Side-chain substitutions in a minibinder against a Chitinimonas Tat signal sequence protein

Target sequence: MRGPNPSRRRLLKQGVLLGVAAAGGPALAGELRLADLPAARAAIRQLQARSTLQSSAGMSPYRTLVHCAQSIEYSLSGYPQLKPRWFRASLGRSAAQYFLWRGAMQHDLDAPLPGAPAIAPDGALSEAFARLHRALDAFEQAAAHGRPLAEHFAYGPLPADQYARLHAYHLAEHLGSLGLA

Starting binder sequence: QSESEERRERVEEARAFLADFIEQLEAVKEELERDDDDYSPEEKEFILSFAYELRDEMYDDLKKELSQ

Predicted structure:
């Protein structure tokens, strides 16, 4: 018996909770798009020039910036935990290819990276920005020299150009939550 | 290439992503039904919820392209 689309109906409700600010969350977080890492760098500098930052998501601005830096650092050194290989070779790979086609991604802004150490609730924003710039510098240097990159925890192996674009899309989501969206 | 042809191409690409993903979703359901206890019930629910949410995003994008 082919049932009706109960998972579709449930996912439509979940989609409203995840992708739209209908639940009182920030509608602006999903509207920022950054095509590449140079665009992401410009966005980071715009935020860095502000005297204060506020987040429309659950993570503080400090946690958001450190989380972004961690994601890029682990693309070089290896993520602490990987999703299963079959997931990375199927659903994860498909999600990455879909986001690359779409030019943007959508994810839970408050989810930590699997297995990553907890991030302090507060800290110096100037240090978090410096760390993020250093992570981007290291990634771009590794890509430019053809150094191997670590498998992404969800998407599996990625060519450097796709990895860079997915980093930009991930940054767009988080930087949008800090006031650019 | 004209704007109408570009929109048609994006619609067909969005359709292809959705169709291919639906096939993967069936394979995922079979993988999670295996009786080897590799996954907790919570992990199985997360994986299926992720897959259904992504399918619905693909469908919503297709609807948006068709309505323009």
């Amino acid at each position: 018996m082919r049932g009706p689309n109960p998972s579709r109906r449930r996912l439509l409700k979940q989609g409203v909770l995840l992708g739209v600010a209908a639940a009182g969350g920030p509608a602006l977080a999903g509207e920022l798009r950054l095509a590449d890492l140079p665009a992401a760098r410009a966005a980071i500098r715009q935020l860095q020039a502000r005297s204060t930052l506020q987040s429309s998501a659950g993570m503080s601005p400090y946690r958001t910036l450190v989380h972004c830096a961690q994601s890029i650092e682990y693309s070089l050194s290896g993520y602490p935990q990987l999703k299963p290989r079959w997931f990375r070779a199927s659903l994860g790979r498909s999600a990455a290819q879909y986001f690359l086609w779409r030019g943007a991604m959508q994810h839970d802004l408050d989810a930590p990276l699997p297995g990553a150490p907890a991030i302090a609730p507060d800290g110096a924003l100037s240090e978090a920005f410096a760390r993020l710039h250093r992570a981007l510098d290291a990634f771009e240097q590794a890509a430019a020299h053809g150094r191997p990159l670590a498998e992404h925890f969800a998407y599996g192996p990625l060519p450097a150009d796709q990895y860079a674009r997915l980093h930009a899309y991930h940054l767009a989501e988080h930087l949008g939550s800090l006031g650019l969206a | 290439q004209s704007e109408s042809e570009e929109r048609r191409e994006r619609v067909e690409e969005a359709r292809a992503f959705l169709a291919d993903f639906i096939e993967q979703l069936e394979a995922v359901k079979e993988e999670l039904e295996r009786d080897d206890d590799d996954y907790s019930p919570e992990e199985k629910e997360f994986i299926l919820s992720f897959a259904y949410e992504l399918r619905d995003e693909m469908y919503d994008d297709l609807k948006k392209e068709l309505s323009q």

The target is a Chitinimonas protein annotated as a twin-arginine translocation (Tat) pathway signal sequence. The site is a largely helical surface running from target Lys83 to Gln106, rich in aromatic and aliphatic side chains. The 68-residue binder meets it with two helices and the loop between them. All structures and binding effects described here are computational predictions, not measurements. Each variant is built on, and compared with, the current lead, which is initially the starting binder.

The variant with proline in place of Ser49 and lysine in place of Asp61 shows far poorer predicted binding, with no reliable bound arrangement. In the current lead, Ser49 makes no stable target contact, while Asp61 hydrogen-bonds to target Tyr98 and forms a salt bridge with target Arg102. Proline may disrupt the second helix and lysine may repel the arginine, but the effects cannot be separated.

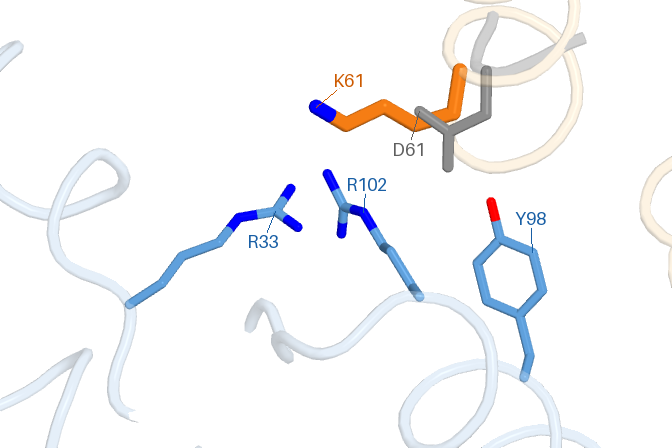
Lysine in place of Asp61 near target Tyr98 and Arg102, with the old side chain gray, the new one orange and target residues blue. Here and below, any dashes link polar atoms that lie close in one sampled model; some don't hold up in repeat predictions, and the text doesn't count them.

Serine in place of Ala51, together with glutamine in place of Glu57, leaves the design a stronger binder in the model. Ala51 rests on target Leu91, which the serine only grazes. Glu57 lies against target Gln106, whereas the neutral glutamine lies against target Arg102. The binder shifts, adding a hydrogen bond from its Gln24 to the target Leu91 backbone and a contact from its Glu43 to target Pro84. Neither substitution can be credited alone, and both enter the current lead.

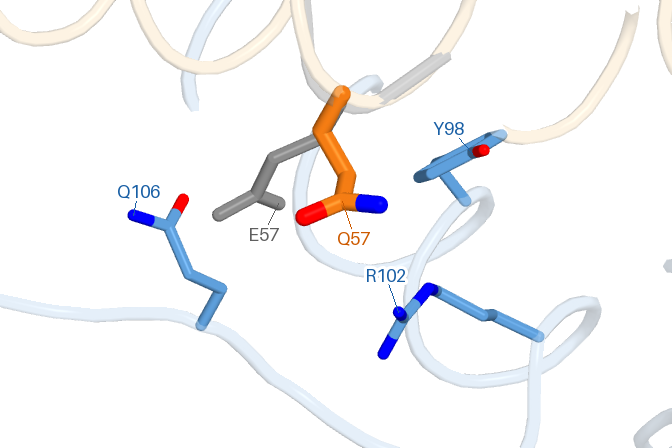
Glutamine in place of Glu57, with target Tyr98, Arg102 and Gln106.

Applied to this binder, leucine in place of Phe46 is predicted to be detrimental to binding. The phenylalanine, in the second helix, packs against target Lys83 and Phe87, while leucine keeps no stable contact. Binder Gln24 and Glu43 also lose their packing against target Leu91 and Pro84, respectively. The smaller side chain probably cannot reach the surface that the ring covers.

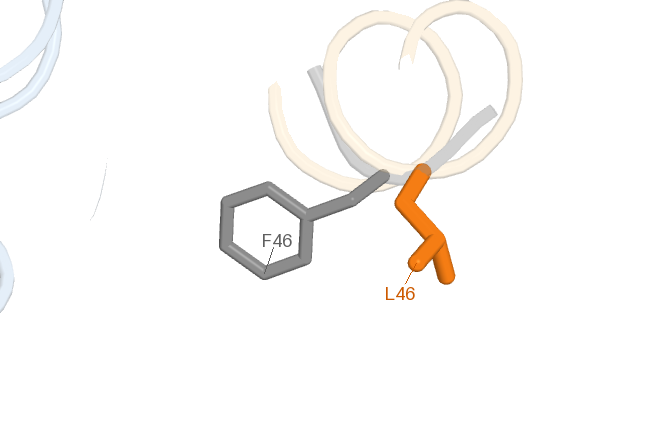
Leucine in place of Phe46, with no target residue near enough to be drawn.

With asparagine in place of Asp38 and phenylalanine in place of Leu54, the binder is expected to grip the target less well. Loop position 38 has no lasting target contact in either form. Phenylalanine touches target Ala95, Tyr98 and Phe99, as leucine does, but the binder moves, and its Tyr39 loses a hydrogen bond to target Trp86 and, like Glu43, its contact with target Pro84. The bulkier ring may displace the binder, although the loop substitution could contribute.

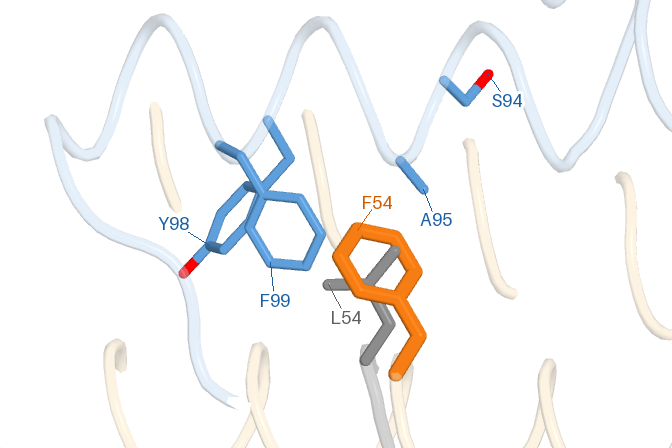
Phenylalanine in place of Leu54, with target Ala95, Tyr98 and Phe99.

The variant with serine in place of Ala27 shows essentially unchanged predicted binding. Neither side chain at this first-helix position engages the target consistently. Binder Asp20 and Glu23 gain contacts with target Leu12 and Arg8, respectively, without evident benefit, and the current lead keeps alanine.

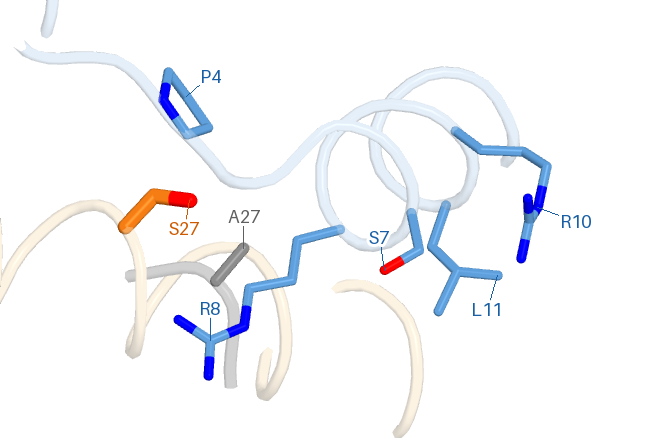
Serine in place of Ala27, with target Ser7, Arg8 and Leu11.

Glutamine in place of Lys64 leaves the design about as good a binder, by prediction. Both side chains, near the end of the second helix, only brush target Leu28. The positive charge appears to matter little at this edge of the site, and the substitution is not adopted.

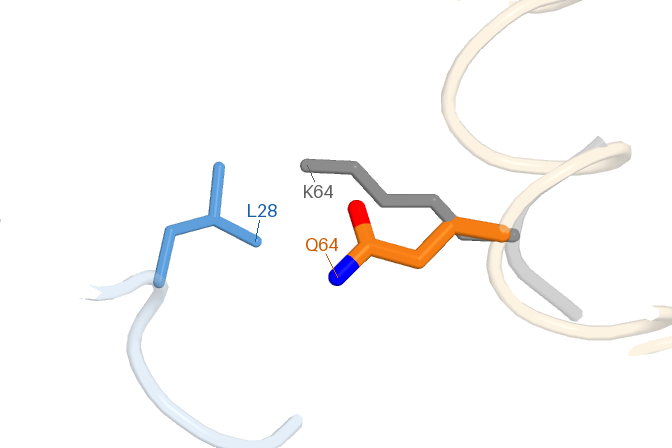
Glutamine in place of Lys64, with target Leu28.

Applied together, tyrosine in place of Phe17 and phenylalanine in place of Leu54 are predicted to be detrimental to binding. Tyrosine preserves the first helix's contacts with target Gln97, Tyr98 and Trp101 and adds target Leu18, while position 54 keeps its partners. Binder Gln57 gains a hydrogen bond to target Gln106, but at the far end binder Glu43 and Ile47 lose target Pro84 and Phe87, respectively. Both variants carrying Phe54 loosen that end, which suggests crowding at position 54 without isolating it.

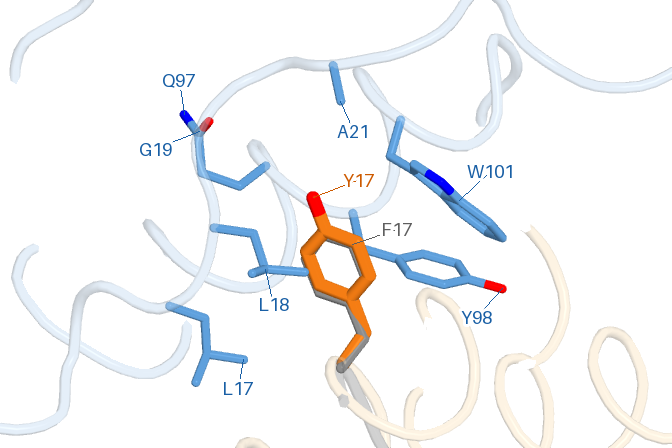
Tyrosine in place of Phe17, with target Leu18, Gln97, Tyr98 and Trp101.

With leucine in place of Phe17 and proline in place of Asp38, the modelled binder grips the target about as well as before. Leucine retains target Gln97 and Trp101 but loses Tyr98, and loop position 38 stays clear of the target. Binder Glu13 gives up its hydrogen bond to target Trp101, while binder Arg10 gains hydrogen bonding to that residue and binder Asp20 to target Ser94. Gains and losses may cancel, and the current lead is unchanged.

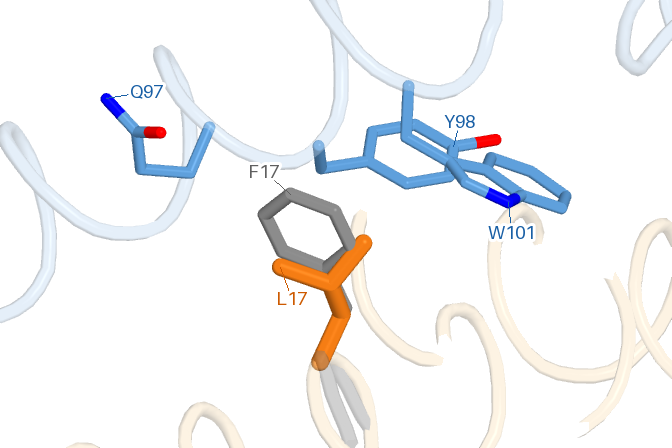
Leucine in place of Phe17, with target Gln97, Tyr98 and Trp101.

The variant with tyrosine in place of Glu31 and lysine in place of Met58 shows much poorer predicted binding and cannot be placed on the target with confidence. In the current lead, Glu31 lies against target Trp86 and Met58 against target Tyr98. Replacing a nonpolar methionine with a charge could be costly, as could fitting a ring beside the tryptophan, and either or both may be responsible.

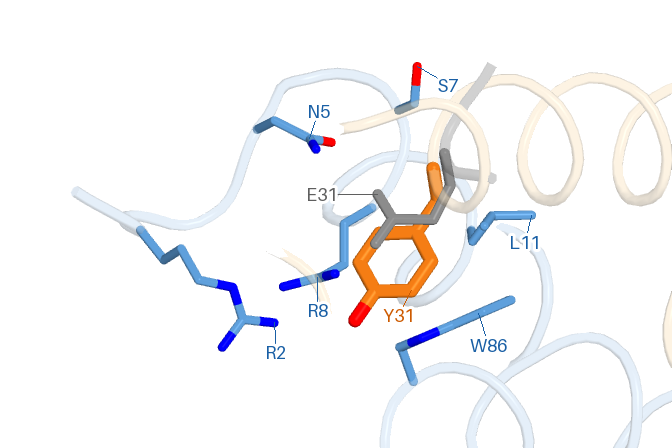
Tyrosine in place of Glu31, with target Arg8, Leu11 and Trp86.

Histidine in place of Asp61 leaves the design a stronger binder in the prediction. It keeps the hydrogen bond to target Tyr98 and exchanges the salt bridge for packing against target Trp101 and Arg102. Binder Gln57 also gains a hydrogen bond to the target Gln106 backbone. An imidazole ring offers both polar atoms and a flat face, which plausibly suits these neighbors better than a carboxylate does. This variant becomes the current lead.

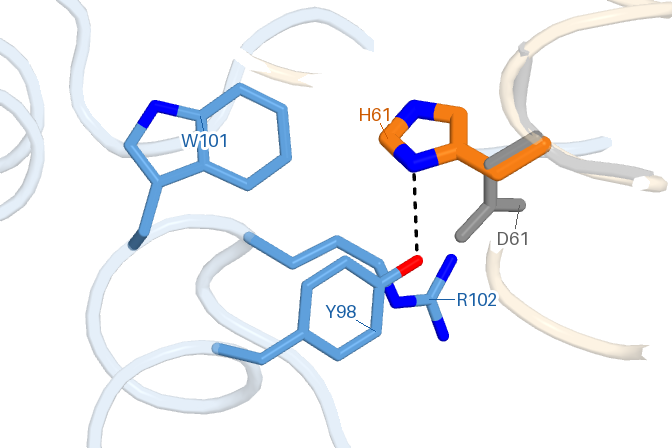
Histidine in place of Asp61, with target Tyr98, Trp101 and Arg102.

Applied to this binder, glutamate in place of Asp20 is predicted to be neutral for binding. Aspartate contacts target Leu11, whereas the longer side chain only skims target Gln14 and Val16. Binder Ala27 and Val28 pick up target Leu11, while binder Gln24 loses its hydrogen bond to the target Leu91 backbone. Contacts near the target's N terminus seem interchangeable, and aspartate is retained.

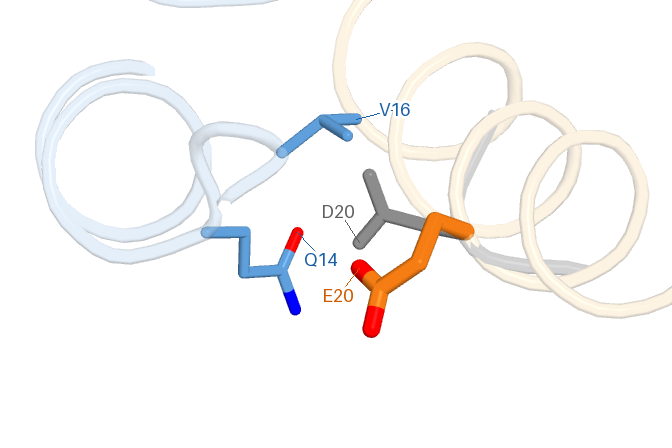
Glutamate in place of Asp20, with target Gln14 and Val16.

With glutamine in place of Glu31 and asparagine in place of Ser51, the binder is predicted to grip the target far worse, and no dependable complex emerges. In the current lead, Glu31 contacts target Trp86, and Ser51 sits just within reach of target Phe87 and Leu91. A larger polar amide may fit badly against those nonpolar residues. However, both variants that replace Glu31 fare very poorly, so its loss may also matter.

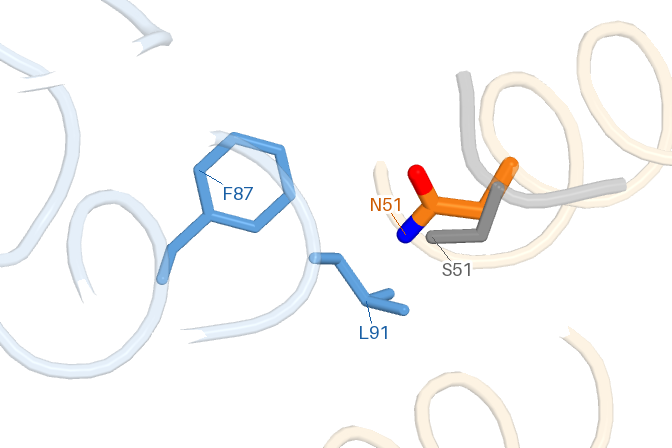
Asparagine in place of Ser51, with target Phe87 and Leu91.

The variant with tyrosine in place of Ala14 shows far poorer computed binding and has no well-defined position on the target. The alanine methyl group, in the first helix, only lightly touches target Trp101. That light contact need not mean spare room, and a tyrosine ring probably collides with the tryptophan or disturbs the binder's own packing.

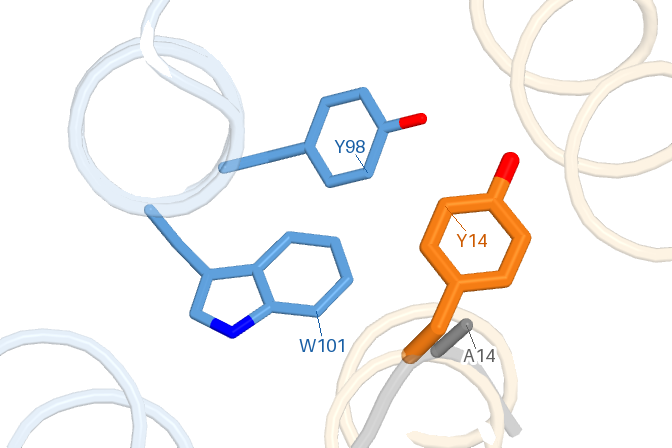
Tyrosine in place of Ala14, with target Tyr98 and Trp101.

Phenylalanine in place of Leu32, together with valine in place of Glu43, leaves the design a comparable binder in the model. Position 32 still packs against target Trp86 and position 43 against target Pro84, while binder Glu31 loses its contact with the tryptophan. The more hydrophobic pair finds no new partners, and neither substitution is carried forward.

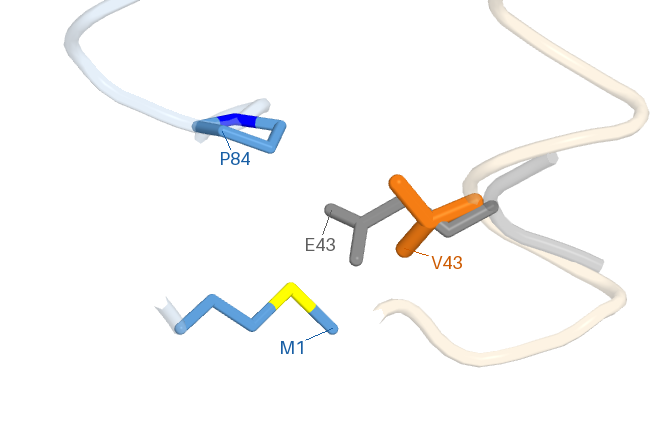
Valine in place of Glu43, with target Met1 and Pro84.

Applied together, glutamine in place of Phe21 and methionine in place of Phe50 are predicted to be highly detrimental to binding, leaving no credible bound structure. In the current lead, Phe21 covers target Leu91 from the first helix, and Phe50 covers target Phe87 and Ala95 from the second. Removing both rings probably dismantles the nonpolar center of the interface, although their separate contributions are unknown.

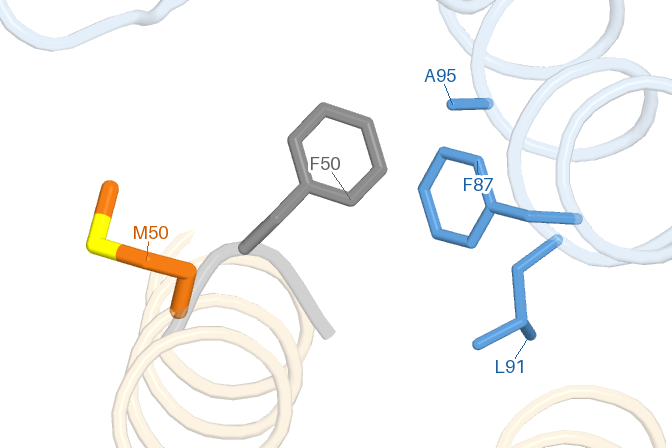
Methionine in place of Phe50, with target Phe87, Leu91 and Ala95.

With glutamate in place of Gln57, the binder is expected to grip the target worse. Glutamate still lies against target Gln106 and gains a salt bridge with target Arg102, but it loses the hydrogen bond to the Gln106 backbone. The amide can donate a hydrogen bond and the carboxylate cannot, which may outweigh the charge pairing. This single reversion supports a role for Gln57 in the earlier paired gain, and glutamine stays.

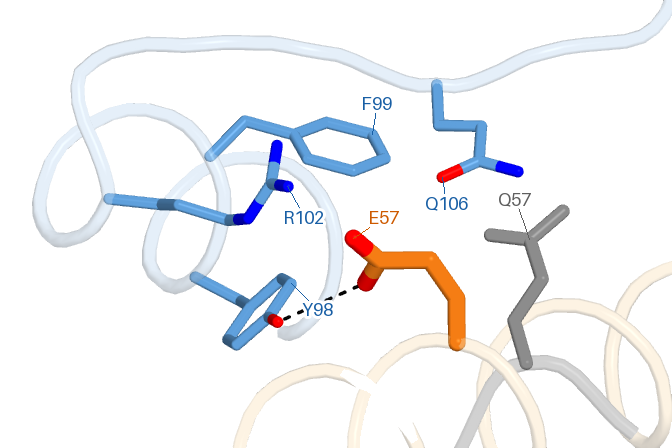
Glutamate in place of Gln57, with target Arg102 and Gln106.

The variant with valine in place of Leu54 shows better predicted binding. Leucine touches target Ala95, Tyr98 and Phe99, whereas valine touches only Ala95. As the binder shifts, its Phe21 reaches target Ala95, its Arg10 reaches target Gly24, and its Phe46 exchanges target Phe87 for Phe153. A smaller side chain may let the helices settle more favorably, consistent with the poorer results of both Phe54 variants. Valine enters the current lead.

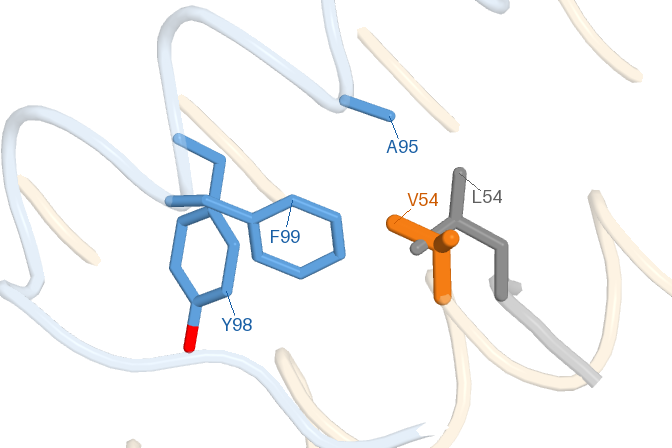
Valine in place of Leu54, with target Ala95, Tyr98 and Phe99.

The best design overall carries Ser51, Val54, Gln57 and His61. It has a confidently modelled interface and is predicted to bind far better than the starting binder.

Final binder sequence: QSESEERRERVEEARAFLADFIEQLEAVKEELERDDDDYSPEEKEFILSFSYEVRDQMYDHLKKELSQ

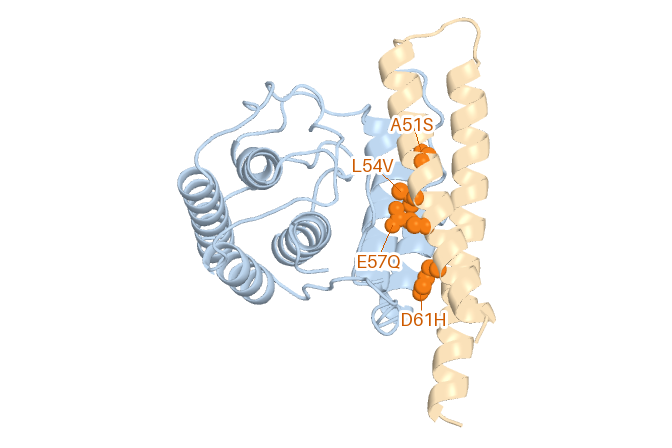
The whole final complex, with the target pale blue, the binder pale orange and side chains that differ from the start as orange spheres.

For this target, the predictions favor a nonpolar center with well-matched polar groups at one end. Binder Phe21 and Phe50 cover target Phe87, Leu91 and Ala95, and binder Phe46 supplies a ring beside target Lys83 that leucine does not replace. Binder Val28, Glu31, Leu32, Tyr39 and Ile47 surround target Trp86, while binder Phe17 and Met58 pack against target Tyr98. Small side chains are favored at binder position 14, facing target Trp101, and position 54, facing target Ala95. Near target Arg102 and Gln106, glutamine at binder position 57 and histidine at 61 are preferred to acidic residues, even though the acids can form salt bridges.

The predictions argue against a bulky ring at binder position 14, a smaller aliphatic residue at 46 and a negative charge at 57. On evidence from paired substitutions only, they also discourage proline at 49, asparagine at 51, phenylalanine at 54, lysine at 58 or 61, replacement of Glu31, and removal of both Phe21 and Phe50. Conservative changes at binder positions 20, 27 and 64 make little predicted difference.